Researcher: The target is a primosomal replication protein PriB/PriC domain protein from Xanthomonadaceae, possibly a single domain of it. The site spans helices, strands and adjoining loops. The binder is an antibody Fv, numbered sequentially along each chain.

Target: MPTPAQTMLEMYLAAEAAVLQGQSFRMGERQLNRADLAEIRAGRREWEAKVNMQARGGGRVSVSLADFRERE

Starting design: VH: QVQLVQSGAEVKKPGASVKVSCKAFGYAFRMYAIHWVRQAPGQGLEWVGWIIPRDGETRYAQKFQGRVTMTRDTSISTAYMELSRLRSDDTAVYYCARDPNFQDIHYLDYWGQGTMVTVSS VL: DIQMTQSPSSVSASVGDRVTIACQASQSISDKLNWYQQRPGKAPQLLIYKANYLESGVPSRFSGSGSGTDFTLTINSLQPEDFATYYCQQYDSVPFTFGGGTKLEIK

Modeller: Every structure and outcome here is computed by prediction, and none rests on a binding measurement. The starting design, our current lead, has no reliable placement on the target, so its residues have no assignable contacts.

Researcher: What does heavy-chain Phe102→Asp, in CDR-H3, do?

Modeller: By the model, the variant is about as likely to bind. Trading an aromatic ring for an acid leaves the placement unresolved, and the lead stays.

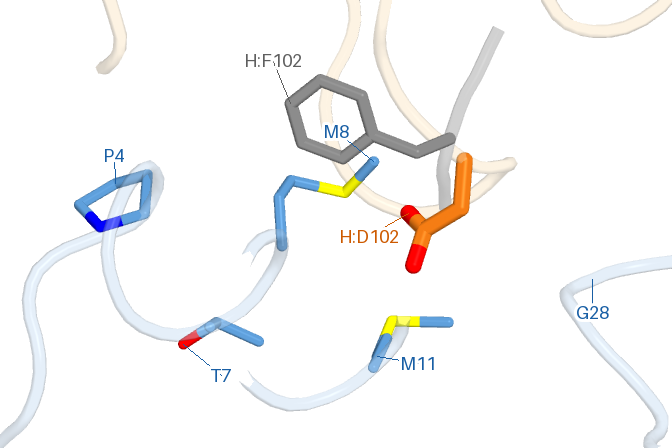
Heavy-chain Phe102→Asp, with the old side chain gray, the new one orange, and target residues including Pro4 and Met8 blue. Throughout, dashed lines are the polar contacts of just the one model drawn; some don't hold up in repeat predictions, and the text doesn't count them.

Researcher: And light-chain Ser56→Thr, in CDR-L2?

Modeller: The predicted chance of binding is essentially unchanged. Threonine keeps the hydroxyl and adds a methyl group, but no clear interface emerges. Serine stays.

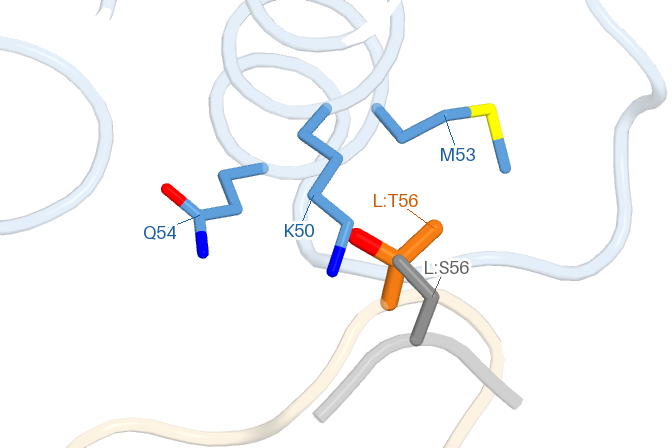
Light-chain Ser56→Thr with target Lys50, Met53 and Gln54.

Researcher: What about heavy-chain Ile52→Lys in CDR-H2, together with heavy-chain Phe102→Gln?

Modeller: The model finds that pair less likely to bind, so it is dropped. Both make hydrophobic positions polar, but without dependable contacts the cause is unclear.

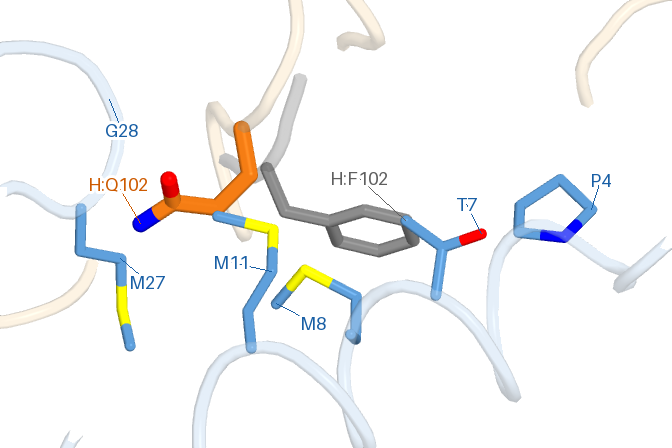
Heavy-chain Phe102→Gln with target Pro4, Thr7, Met8 and Met11.

Researcher: Suppose CDR-H2 loses a positive charge through heavy-chain Arg54→Leu.

Modeller: Binding is predicted to be about as likely as before. The placement remains uncertain, and arginine is retained.

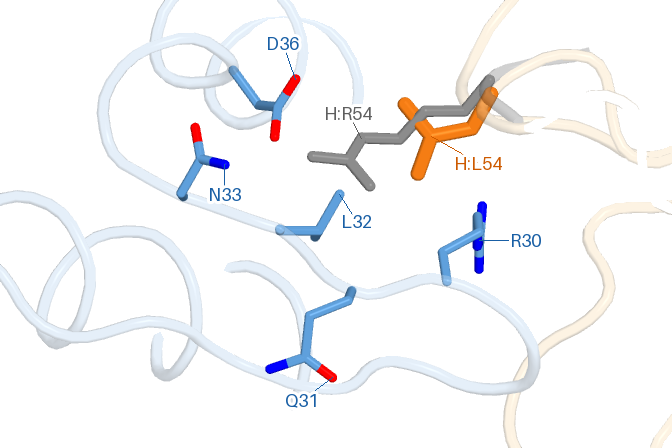
Heavy-chain Arg54→Leu with target Arg30, Gln31 and Asp36.

Researcher: How does heavy-chain Gln103→Asn, in CDR-H3, fare?

Modeller: It makes no real difference to the modelled likelihood of binding. The shorter amide settles no pose and is not kept.

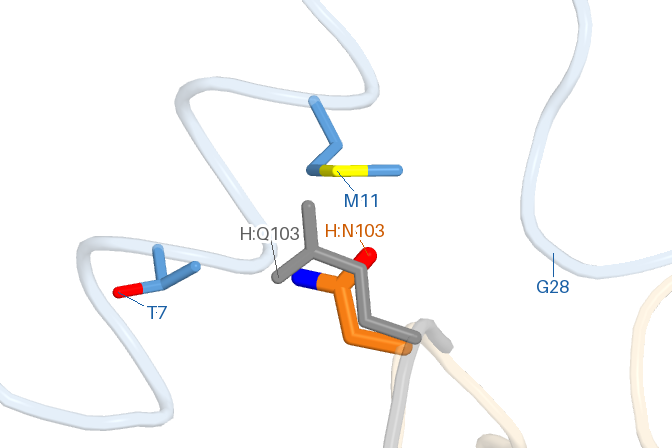
Heavy-chain Gln103→Asn with target Thr7, Met11 and Gly28.

Researcher: And heavy-chain Arg98→His, at the base of CDR-H3?

Modeller: This variant is less likely to bind, by the model, and is set aside. Histidine is shorter and mostly neutral, though there is no trustworthy pose to show why that matters.

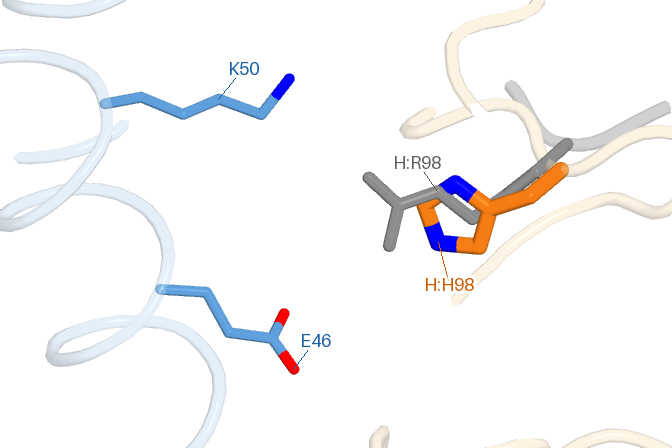
Heavy-chain Arg98→His with target Glu46 and Lys50.

Researcher: What about heavy-chain Asn101→Tyr, in the same loop?

Modeller: The model makes it far more likely to bind, and it becomes the current lead. A defined interface appears, with Tyr101 lying against target Arg30 and hydrogen bonding to it through the binder's backbone. Asparagine has the same backbone, so the gain plausibly comes from the ring, a broad surface for arginine to rest on.

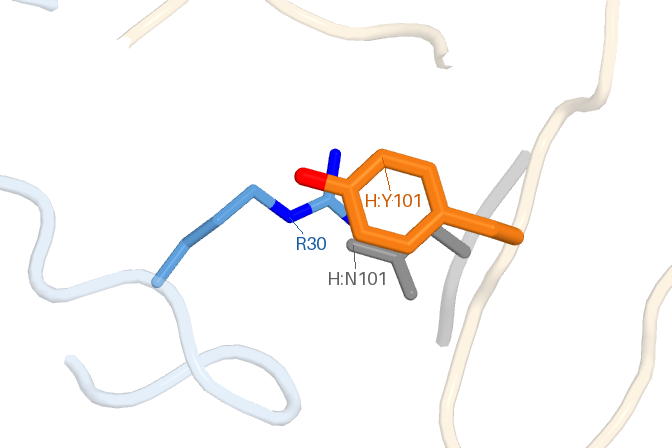
Heavy-chain Asn101→Tyr with target Arg30.

Researcher: In this lead, heavy-chain Ala28 in CDR-H1 rests against target Glu39. What does Ala28→Asn do?

Modeller: Binding becomes far less likely in the prediction, and the pose is no longer reliable. A larger, polar side chain may not fit so close to the helix. Alanine stays.

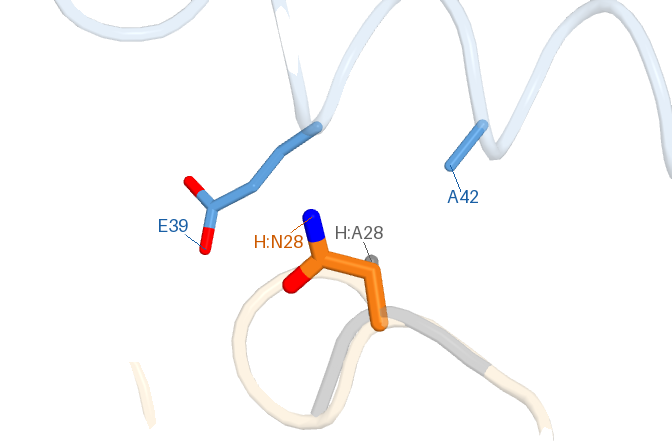
Heavy-chain Ala28→Asn, overlaid on the earlier design's pose, with target Glu39 and Ala42.

Researcher: Light-chain Glu55 in CDR-L2 forms a salt bridge with target Lys50. What happens with Glu55→Tyr?

Modeller: That variant is far less likely to bind, by the model, and is discarded. It has no settled placement, probably because neutral tyrosine cannot replace the charge pairing.

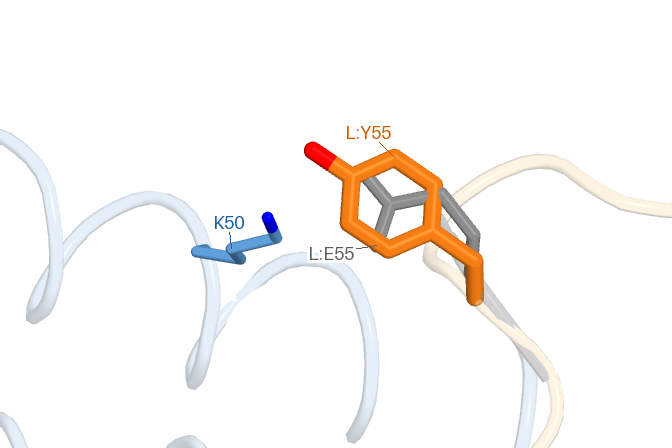
Light-chain Glu55→Tyr, overlaid on the earlier design's pose, with target Lys50.

Researcher: Take heavy-chain Tyr27→Glu in CDR-H1 with heavy-chain Tyr107→Phe in CDR-H3. The tyrosines only graze target Glu46 and Trp47, respectively.

Modeller: The pair is predicted to be less likely to bind, so the lead stands. Glu27 meets target Ala42 and forms a salt bridge with target Arg45, while Phe107 still only brushes target Trp47. The pose shifts, and heavy-chain Phe102 gains contact with target Met11. However, heavy-chain Ala28 leaves target Glu39, and heavy-chain Tyr32 loses its hydrogen bonds to target Glu46 and Trp47. Those losses seem to outweigh the gains, though neither substitution can be blamed alone.

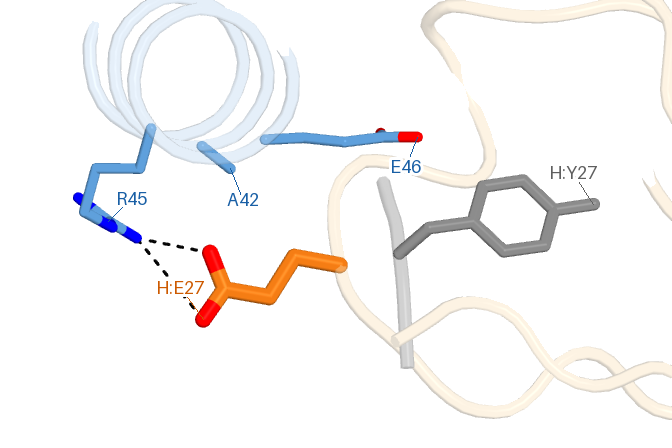
Heavy-chain Tyr27→Glu with target Ala42, Arg45 and Glu46.

Researcher: Heavy-chain Arg98 makes a salt bridge with target Glu46 in the current lead. What about Arg98→Tyr?

Modeller: By the model, binding is far less likely, and arginine stays. The placement becomes uncertain, which suggests that the target's acid needs a positive partner.

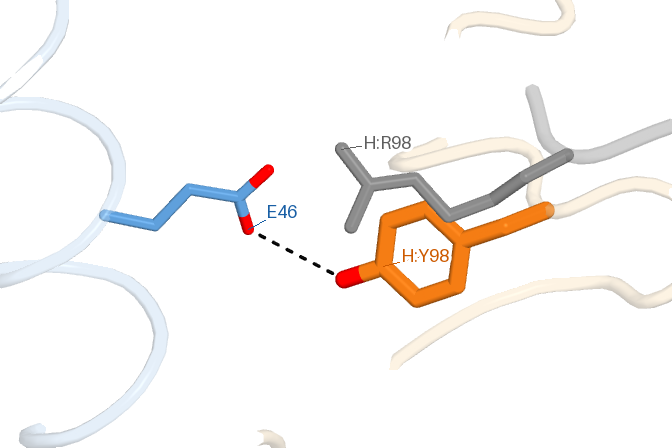
Heavy-chain Arg98→Tyr with target Glu46.

Researcher: And heavy-chain Tyr32→Phe in CDR-H1, where the tyrosine hydrogen bonds to target Glu46 and Trp47?

Modeller: The variant comes out far less likely to bind in the model and is dropped. Phenylalanine makes only glancing contact with target Arg30 and Glu46. Since just the hydroxyl is removed, its hydrogen bonds appear central here.

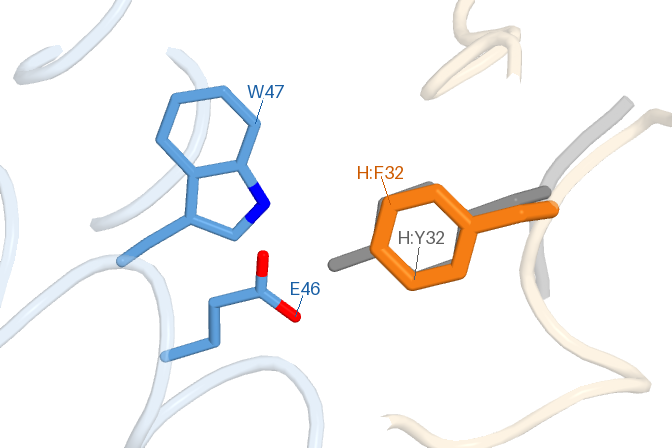
Heavy-chain Tyr32→Phe with target Glu46 and Trp47.

Researcher: What about heavy-chain Phe102→Gln with light-chain Ser56→Thr? The phenylalanine sits against target Pro4 and Met8, and the serine just reaches target Lys50, Met53 and Gln54.

Modeller: This variant is more likely to bind, by the model, and becomes the current lead. Gln102 keeps both packing contacts and adds a hydrogen bond to the backbone of target Pro4. Thr56 settles against target Met53, perhaps helped by its methyl group. Either could explain the gain. Their earlier appearances were in designs lacking a defined pose, so those cannot divide the credit.

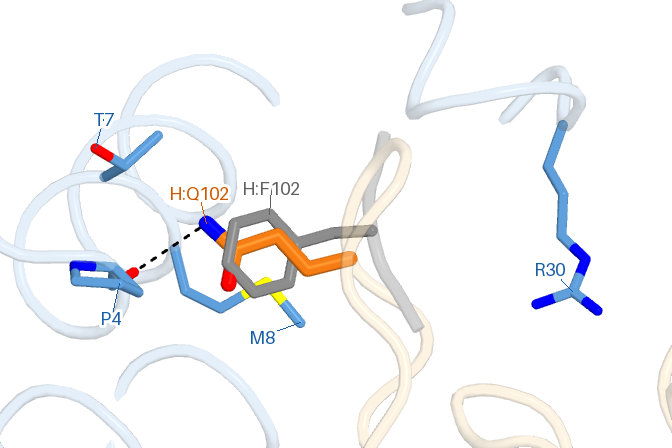
Heavy-chain Phe102→Gln with target Pro4, Thr7, Met8 and Arg30.

Researcher: Light-chain Tyr49, a framework residue, also lies against target Pro4. How does Tyr49→Leu fare?

Modeller: The model rates it more likely to bind, and it is carried forward as the current lead. Leucine touches the same proline, so the contacts do not explain the gain. A smaller aliphatic side chain may simply fit better.

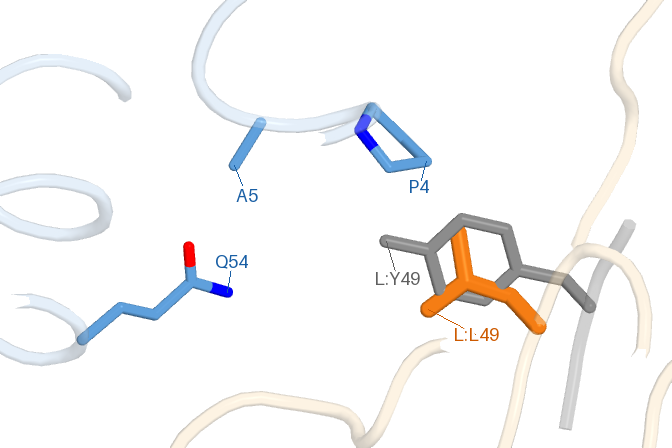
Light-chain Tyr49→Leu with target Pro4, Ala5 and Gln54.

Researcher: Consider heavy-chain Arg98→Gln with heavy-chain Gln102→Phe. Arg98 pairs with target Glu46, while Gln102 bonds to the backbone of target Pro4 and touches target Met8.

Modeller: Together they make binding far less likely in the prediction, and neither is kept. No dependable pose remains. The lost salt bridge is the likelier cause, since an earlier lead holds its pose with Phe102, but this variant does not separate the two.

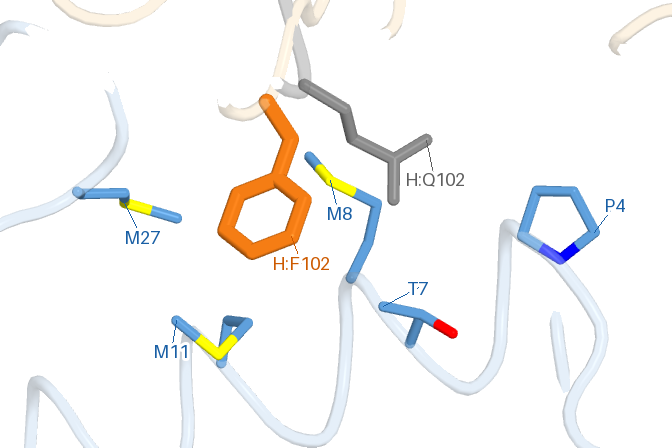
Heavy-chain Gln102→Phe with target Pro4, Thr7, Met8 and Met11.

Researcher: And heavy-chain Arg98→Gly alone, replacing that same partner of target Glu46?

Modeller: It is far less likely to bind, by the model, so the lead is unchanged. The placement is again unresolved. Glycine may loosen the loop, but histidine, tyrosine, glutamine and glycine all lack arginine's reach and steady positive charge, which suggests a shared explanation.

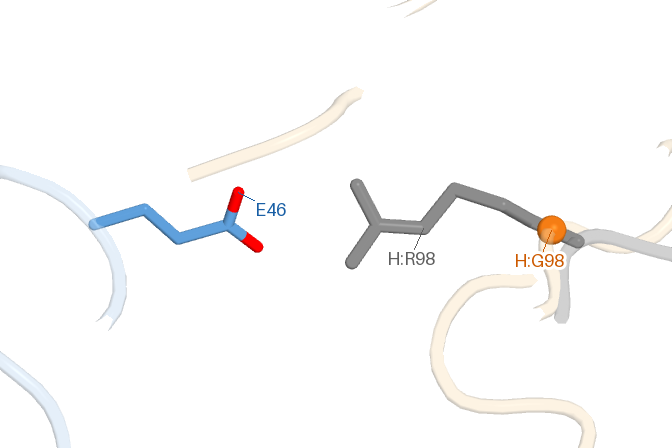
Heavy-chain Arg98→Gly with target Glu46.

Researcher: Which design is best overall?

Modeller: The one carrying heavy-chain Asn101→Tyr and Phe102→Gln with light-chain Tyr49→Leu and Ser56→Thr. It is predicted to be far more likely to bind than the start, with a confidently modelled interface.

Final design: VH: QVQLVQSGAEVKKPGASVKVSCKAFGYAFRMYAIHWVRQAPGQGLEWVGWIIPRDGETRYAQKFQGRVTMTRDTSISTAYMELSRLRSDDTAVYYCARDPYQQDIHYLDYWGQGTMVTVSS VL: DIQMTQSPSSVSASVGDRVTIACQASQSISDKLNWYQQRPGKAPQLLILKANYLETGVPSRFSGSGSGTDFTLTINSLQPEDFATYYCQQYDSVPFTFGGGTKLEIK

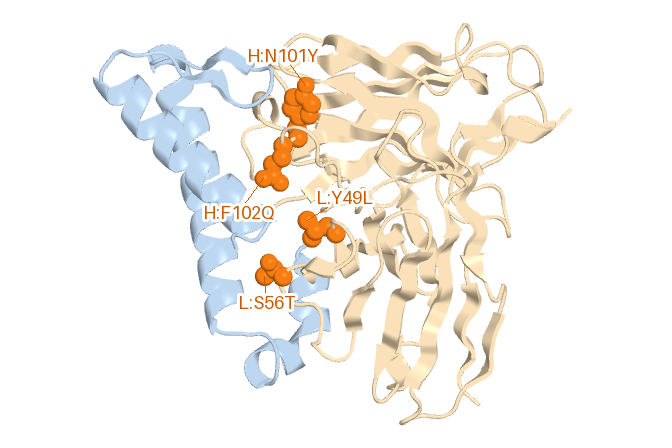
The whole final complex, with the target pale blue, the binder pale orange and side chains that differ from the start as orange spheres.

Researcher: What does this target want from a binder?

Modeller: The predictions favor matched polar partners along the helix bearing target Glu46, Trp47 and Lys50. That means heavy-chain Arg98 for the glutamate, the hydroxyl of heavy-chain Tyr32 for the glutamate and tryptophan, and light-chain Glu55 for the lysine. They also favor tyrosine at heavy-chain position 101 against target Arg30, and a small residue at heavy-chain position 28 beside target Glu39. Heavy-chain Arg30 and Arg54 add salt bridges to target Asp36, though their worth in this pose is untested.

Around target Pro4, the predictions prefer leucine to tyrosine at light-chain position 49. Heavy-chain Gln102, which both packs and hydrogen bonds, is favored jointly with light-chain Thr56 against target Met53 and Gln54. They argue against neutralizing heavy-chain Arg98 or light-chain Glu55, removing the heavy-chain Tyr32 hydroxyl, or gaining a new salt bridge at the cost of established hydrogen bonds.